Editing a minibinder against a Nocardioides STAS domain-containing protein

The target is a STAS domain-containing protein from Nocardioides.

Target sequence: MGEGIRIGLDVAVETLPRHTVLRLAGEVDLAEVAAVRRAALAAVASGRDVVVDLGEVTFVDACGLATIVAVRRAVRAAGLACAVVAPSRVVRRVAALTRSEAALGWDLPARRRSRPVHRRWPSRRHEHPLHSRQPLRLLGS

Starting binder sequence: MFFFFFLNSSESEKEFQKLFREFFEQIDKLEKKFAGGGDAEKLFEKIEKKLRKFHKKFNKLIKELQ

The predicted pose of the binder on its target:
Amino acid sequence: MGEGIRIGLDVAVETLPRHTVLRLAGEVDLAEVAAVRRAALAAVASGRDVVVDLGEVTFVDACGLATIVAVRRAVRAAGLACAVVAPSRVVRRVAALTRSEAALGWDLPARRRSRPVHRRWPSRRHEHPLHSRQPLRLLGS
Amino acid sequence: MFFFFFLNSSESEKEFQKLFREFFEQIDKLEKKFAGGGDAEKLFEKIEKKLRKFHKKFNKLIKELQ
């Protein structure tokens, strides 16, 4: 059953000053693993944290989702942070059915935009009992 | 996209989730083995191997559910 509008996968790697964006567009499945691997290697070689942008992914099967998870893990093995962002409704549904959200970093306990933890940011614990001006931990220790 | 992974039974869903969990564990072990600057190309090669095995197991499970 052909949907008639499949165009395969386009992969782009864009290196920005603080991040490299690995953008996937189209259909992510097993046939595309080699292209995704080459792009992920290039992103890792940039030495910057990586953002995997799924905003133009129109289809993903189980192997495609597994590939995206594997990319995130490989980037992390290189010592870089990896965020997987902009999933479509279809991608989110496949991730939920396979319980892959944590592996994709979508169900982390500490969300970045959430509020600071419990005022771990002392307003000014400076000179507390240590020494004079020790600006080492303005936020929470 | 008629029905991807939600065949109408919780047993089927558990089998798929188990397959994904096992795959994630294998990839996590590779991540740990290569942590600290291992050969990234070799890491991706091993990941691709695991993906192909995962694909075969996934297709077999799909056929068993039909």

All structures and binding outcomes here are computer predictions, not measurements.

1. What does F44W do in the binder's third helix? It is predicted to bind far more tightly, and this variant becomes the baseline. F44 lies against target residues R37, A40, L41 and A74, and tryptophan keeps these neighbours while also reaching A70 and V71. The larger ring probably fills this mostly nonpolar space between target helices more completely. Elsewhere, binder D28 settles against target R73.

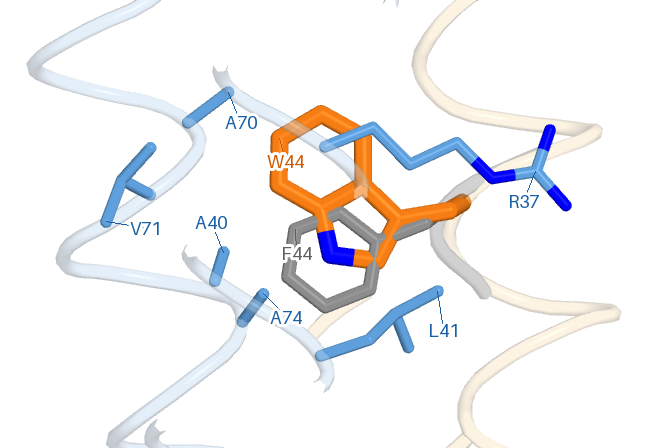
F44W beside target R37, A40, L41, A70, V71 and A74, with the old side chain in gray, the new one in orange and target residues in blue. In every panel, a dashed line is a polar contact in that particular model; some don't hold up in repeat predictions, and the text doesn't count them.

2. How does E48A, a turn further along the same helix, fare? It brings a large predicted loss, so the baseline keeps E48. The glutamate forms a salt bridge with target R37 and rests against target V33, whereas alanine holds no lasting contact. The loss likely reflects the removal of both the complementary charge and the length needed to reach the target.

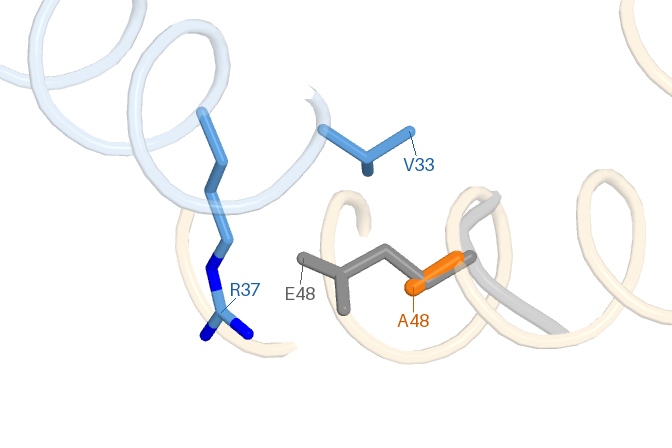
E48A with target V33 and R37.

3. What follows from F3I in the first helix? Predicted binding is about the same, and the edit is not kept. Binder F3 touches target T98, but isoleucine has no regular partner, and binder W44 also loses its contact with target A70. Neither contact appears essential in this setting.

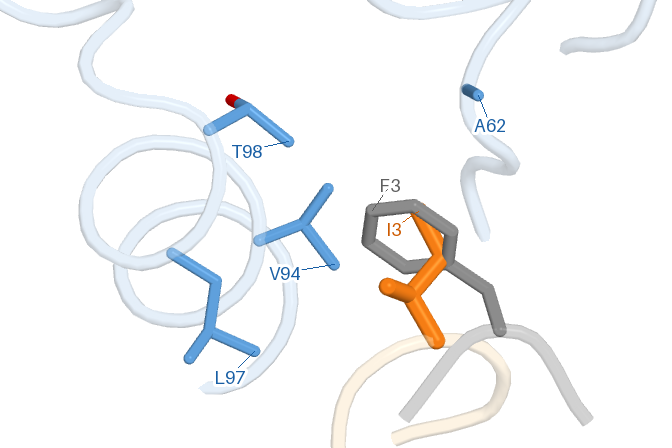
F3I near target A62, V94, L97 and T98.

4. What happens with E31Y/F34L in the second helix? The pair is expected to reduce affinity sharply and is set aside. In the baseline, binder E31 forms salt bridges with target R73 and R76 and lies against A77, which binder F34 only grazes. The variant cannot be placed reliably on the target, so its contacts are unknown. Losing an acid beside the arginines is a plausible cause, but either edit could be responsible.

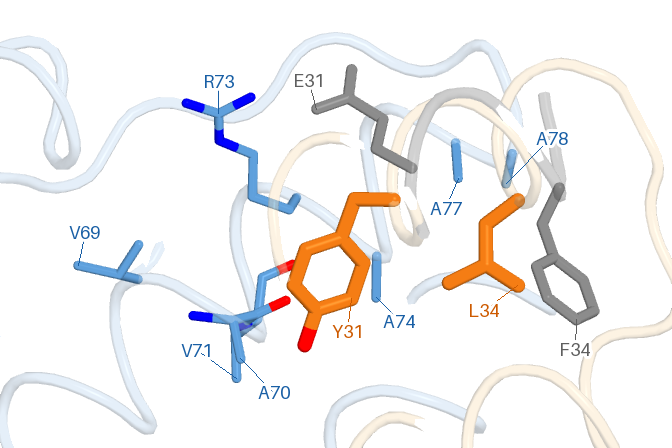
E31Y/F34L laid onto the baseline's pose, with target V69, A70, V71, R73, A74, A77 and A78.

5. How does E31K/L43Y, spanning the second and third helices, compare? This variant is predicted to bind far worse, and the baseline stands. Lysine puts a positive charge where E31 pairs with target R73 and R76, while tyrosine adds bulk where L43 meets target A74. Repulsion and crowding are both possible, though the variant's binding geometry is too uncertain to show either.

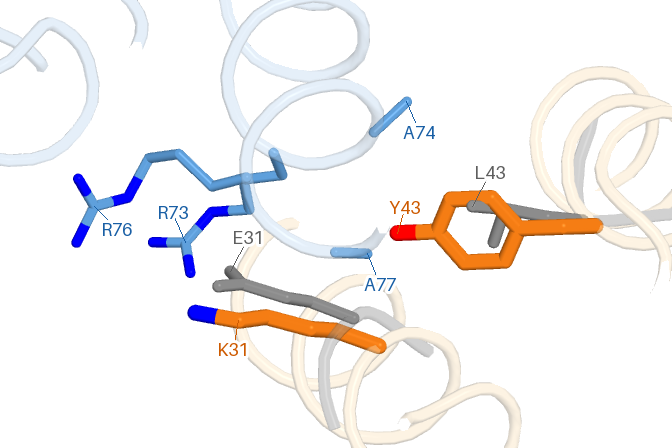
E31K/L43Y with target R73, A74, R76 and A77.

6. What is the effect of D28E/E45K, also in the second and third helices? Expected affinity hardly moves, and neither edit is carried forward. The longer acid at binder position 28 still leans on target R73 but loses the salt bridge to it. Binder E45 only brushes target R37, K45 has no stable contact, and binder W44 slips away from target A70. The D28 salt bridge may therefore contribute little.

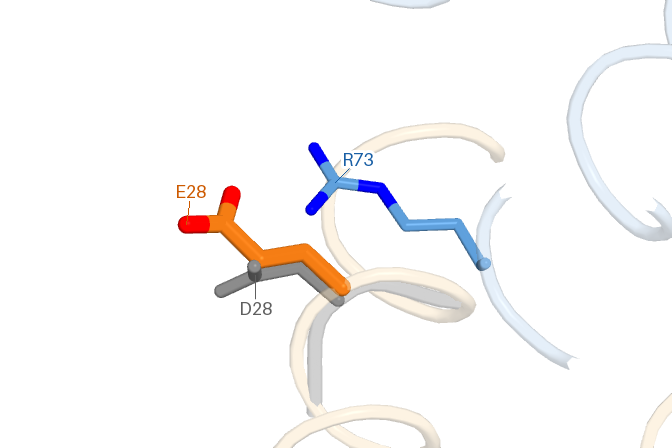
The D28E edit beside target R73.

7. What does a charge reversal in the third helix, E48K, do? It is predicted to bind much more weakly and is dropped. Lysine keeps neither the salt bridge to target R37 nor the packing against V33, and binder L51 loses touch with target V33 and T67. Together with E48A, this suggests that the site favors an acid able to reach R37. Repulsion cannot be the whole explanation, because neutral alanine also gives a large predicted loss.

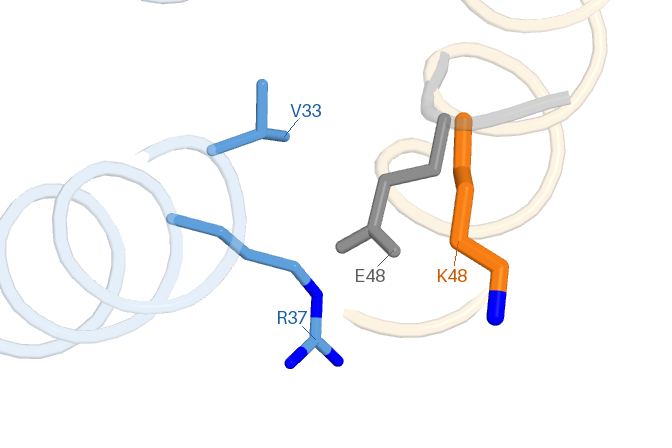
E48K with target V33 and R37.

8. How does the binder respond to E31R/F34M in the second helix? The result is a large predicted loss, leaving the baseline unchanged. Arginine replaces the acid that pairs with target R73 and R76, and methionine replaces the ring that skims target A77. No dependable bound arrangement emerges. Bringing like charges together could be costly, but its share cannot be separated from that of F34M.

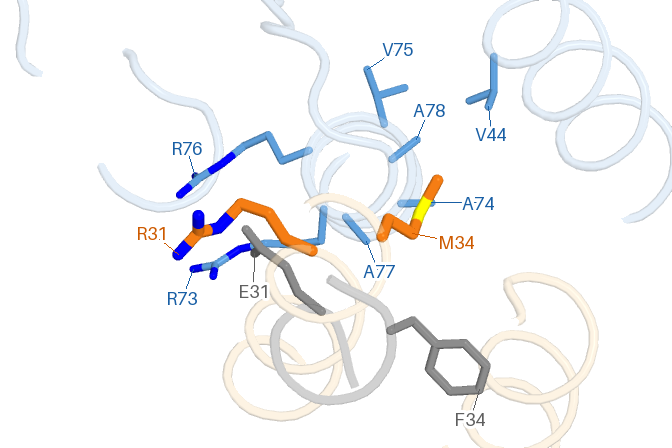
E31R/F34M laid onto the baseline's pose, with target V44, R73, A74, V75, R76, A77 and A78.

9. What does F34K do by itself? It is expected to reduce affinity greatly, so F34 stays. Both side chains only graze target A77, which does not explain the result. The differences lie elsewhere: binder D28, E31 and I47 lose their packing against target R73, R76 and A70, respectively. Phenylalanine may help hold the binder's helices in position, so the F34 edits in variants 4 and 8 cannot be assumed harmless.

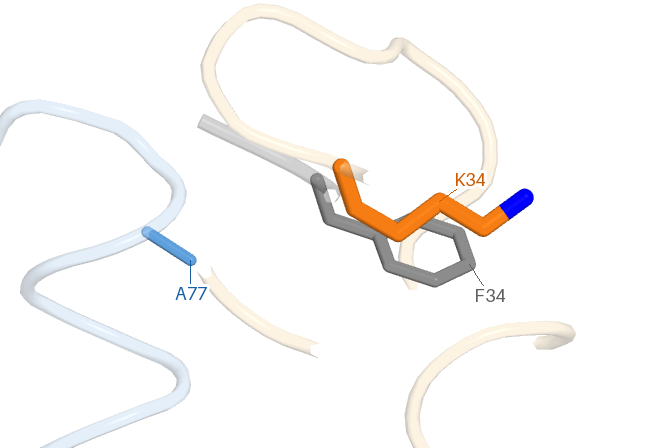
F34K beside target A77.

10. What comes of E41A, near the start of the third helix? The variant is predicted to bind more weakly and is not kept. In the baseline, binder E41 forms a salt bridge with target R37, while alanine makes only glancing contact with target L41. Binder F2 gains a contact with target F59, apparently too little to compensate. Target R37 seems to benefit from having E41 as well as E48 nearby.

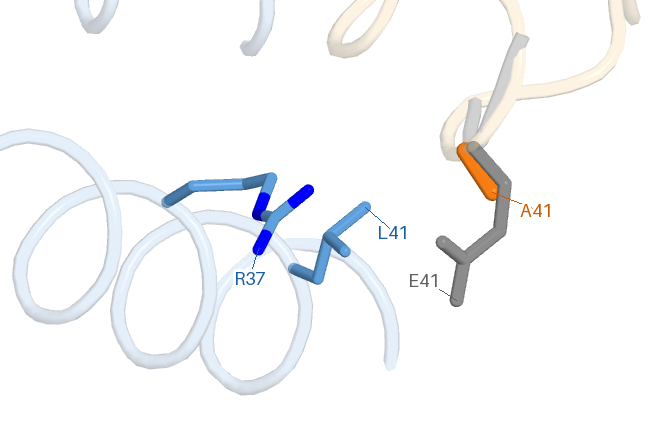
E41A with target R37 and L41.

11. How does I27L in the second helix turn out? It is predicted to bind better and joins F44W in the baseline. Isoleucine rests against target R73, and leucine keeps that contact while extending to V69 and A70. Binder F2 also picks up target D61. Leucine is the same size as isoleucine but branches further from the backbone, which probably suits the shape of this nonpolar patch.

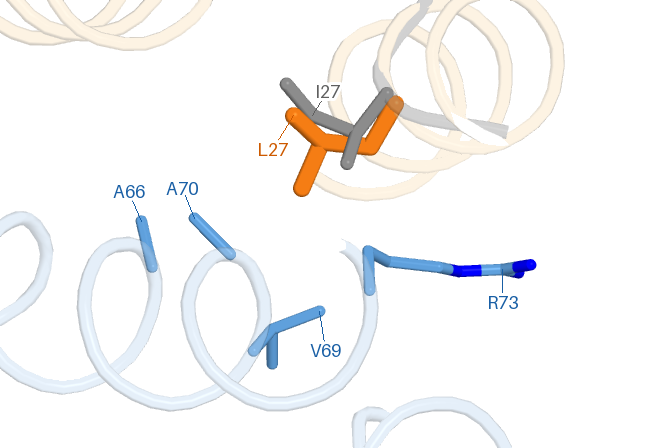
I27L with target A66, V69, A70 and R73.

12. What does F34Y/W44V do across the second and third helices? Predicted binding is far weaker, and both edits are discarded. Valine is much smaller than the tryptophan that spans target R37, A40, L41, A70, V71 and A74, while tyrosine adds a hydroxyl to the ring near target A77. The variant has no trustworthy placement. Underfilling the W44 site would agree with variant 1, although position 34 is sensitive too.

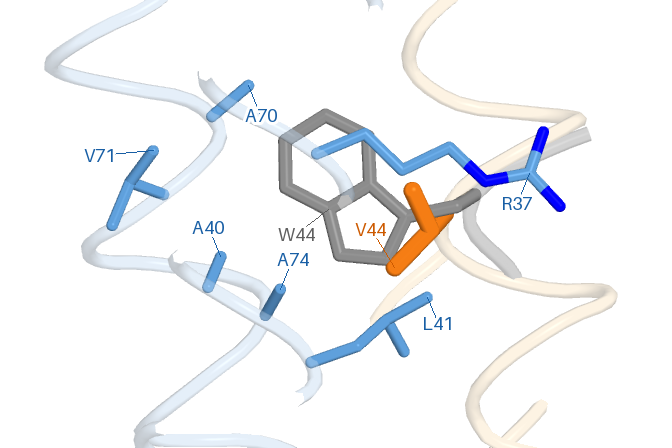
The W44V edit laid onto the baseline's pose, with target R37, A40, L41, A70, V71 and A74.

13. What happens when D28E is made alone? There is no appreciable predicted change, and the baseline retains D28. As in variant 6, glutamate stays against target R73 without forming the salt bridge, and here binder F2 also loses target D61. This supports the inference that the bridge from position 28 is dispensable, at least while an acidic side chain remains there.

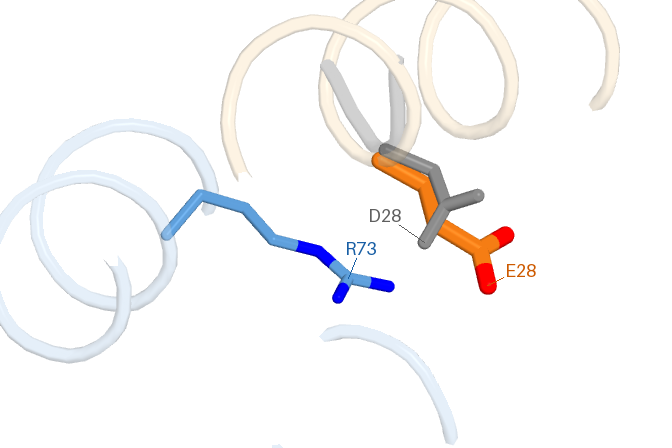
D28E beside target R73.

14. How does F23M/E31Y in the second helix fare? It is predicted to bind much worse and is not adopted. The edits remove the ring that covers target A66 and the acid that pairs with target R73 and R76, and the new side chains cannot be located with confidence. Every variant so far that replaces E31 shows a large predicted loss. That points to a role for its charge, though a second edit is always present.

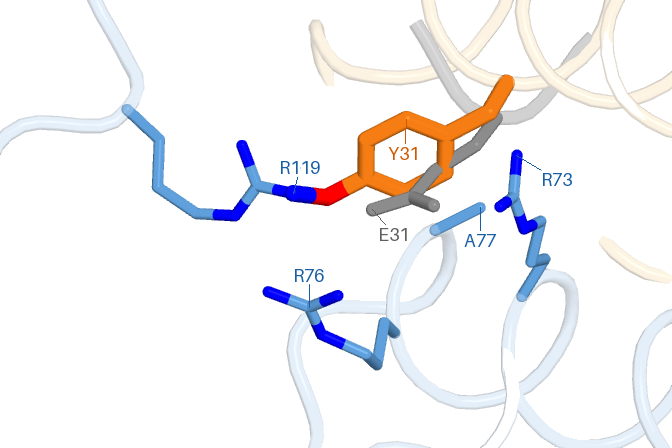
The E31Y edit with target R73, R76, A77 and R119.

15. What is the result of F16M/A40Q, in the second and third helices? The pair is expected to enhance affinity, and both edits enter the baseline. Binder F16 has no persistent contact, whereas the flexible methionine lies against target T98. Binder A40 scarcely reaches target L41, but the longer, polar glutamine meets target V44 and hydrogen bonds to the backbone of A74. Near the binder's N-terminus, M1 gains target V90 and F4 gains target V94 and L97, while F2 loses target D61. Broader coverage may explain the predicted gain, but neither edit can take the credit alone.

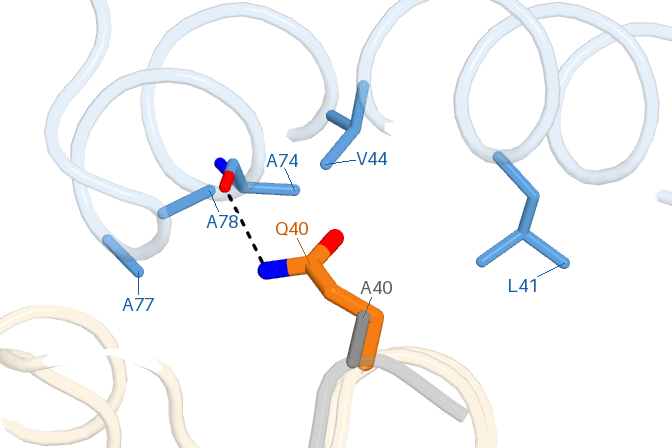
The A40Q edit with target L41, V44, A74, A77 and A78.

16. What does exchanging acid lengths with D28E/E45D do? Predicted affinity stays about level, so the baseline is unchanged. Binder E28 again touches target R73 without a salt bridge. D45 forms one with target R37, which E45 only brushes, and the backbone of binder E41 gains a hydrogen bond to R37. These additions bring no evident benefit, perhaps because binder E41 and E48 already pair with that arginine.

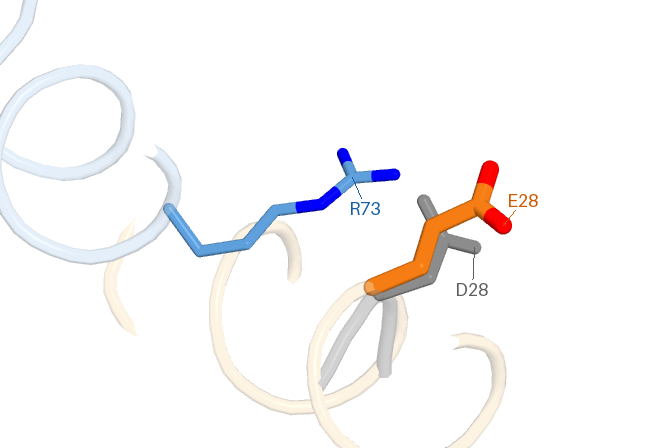
The D28E edit next to target R73.

17. How does F23Y in the second helix compare? It is predicted to bind about as well as the baseline and is not retained. Tyrosine preserves the ring's contact with target A66 and adds a hydrogen bond to that residue's backbone, while binder M1 loses target F59. A hydroxyl must give up bonds to water to make such a contact, which may leave little net benefit.

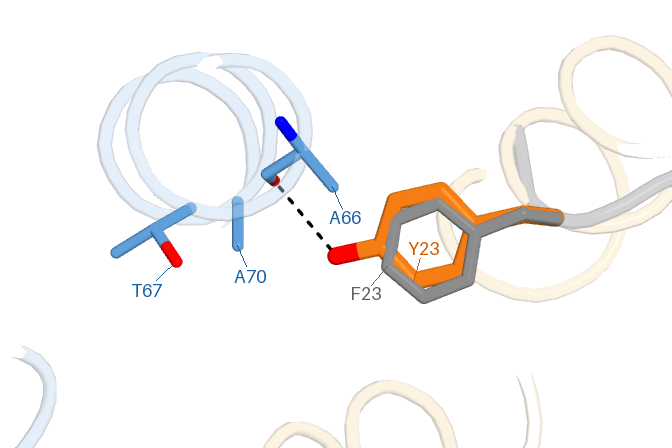
F23Y with target A66, T67 and A70.

18. What about editing neighbouring rings with F23Y/F24H? Expected binding is essentially unchanged, and the baseline keeps both phenylalanines. Y23 again touches target A66 and hydrogen bonds to its backbone. Binder F24 lies against target V69, S100 and A103, whereas histidine gives up V69, keeps the others and hydrogen bonds to S100. The polar bond may offset the lost nonpolar contact.

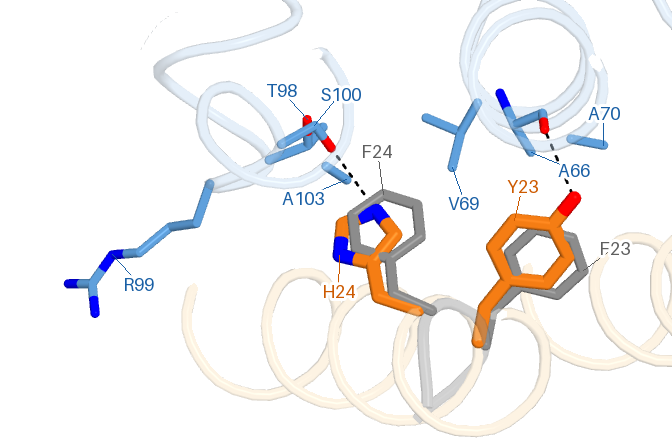
F23Y/F24H with target A66, V69, A70, T98, R99, S100 and A103.

19. What does F5Y do in the first helix? It yields neither a clear predicted gain nor a loss and is left out. Neither ring holds a lasting contact with the target, so the added hydroxyl probably has little to act on. Nearby, binder F3 gains target A62 and binder M1 loses target F59.

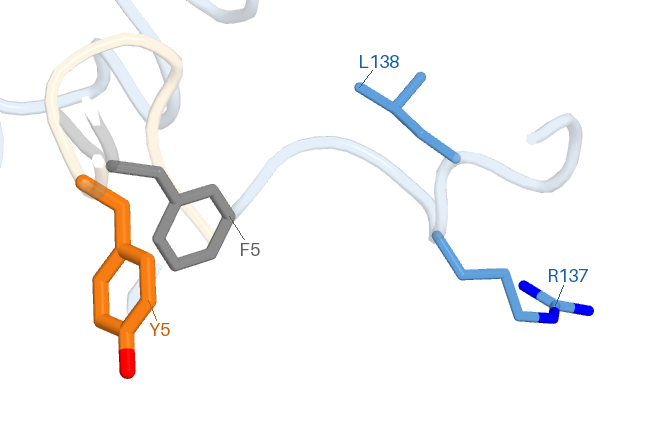
F5Y with target R137 and L138.

The best design overall is variant 15, which carries F16M/I27L/A40Q/F44W and is predicted to bind far more tightly than the starting binder. Its interface is modelled with confidence.

Final binder sequence: MFFFFFLNSSESEKEMQKLFREFFEQLDKLEKKFAGGGDQEKLWEKIEKKLRKFHKKFNKLIKELQ

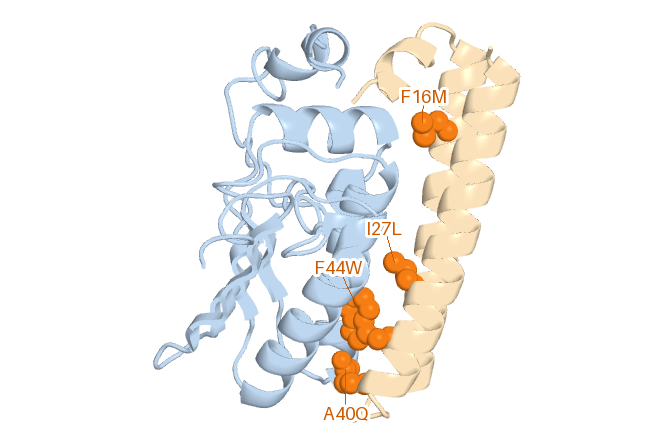
The whole final complex, with the target in pale blue, the binder in pale orange and the side chains that differ from the start as orange spheres.

The predictions favor a binder whose second and third helices fit nonpolar side chains closely against the target's alanine-rich helical surface. The clearest preferences are tryptophan at binder position 44, reaching from target R37 and L41 across to V71 and A74, and leucine at 27, against target V69 and A70. Binder F20, I47, L51, F54, H55 and F58 extend the modelled packing, and Q17 hydrogen bonds to the backbone of target L97, but no variant tests these positions. Methionine at 16 and glutamine at 40 are favored as a pair. Position 23 accepts phenylalanine or tyrosine, and histidine at 24 is tolerated alongside that tyrosine.

Around this surface, the predictions favor acids facing the target's arginines: glutamate at binder positions 48 and 41 for R37, and probably at 31 for R73 and R76, where the evidence comes only from paired edits. They argue against removing or reversing these charges, shrinking the side chain at 44, or replacing F34, despite its slight contact with the target. Extra polar bonds from positions 23 and 45 bring no predicted gain in the variants tried, so close nonpolar fit and the existing glutamate salt bridges come first.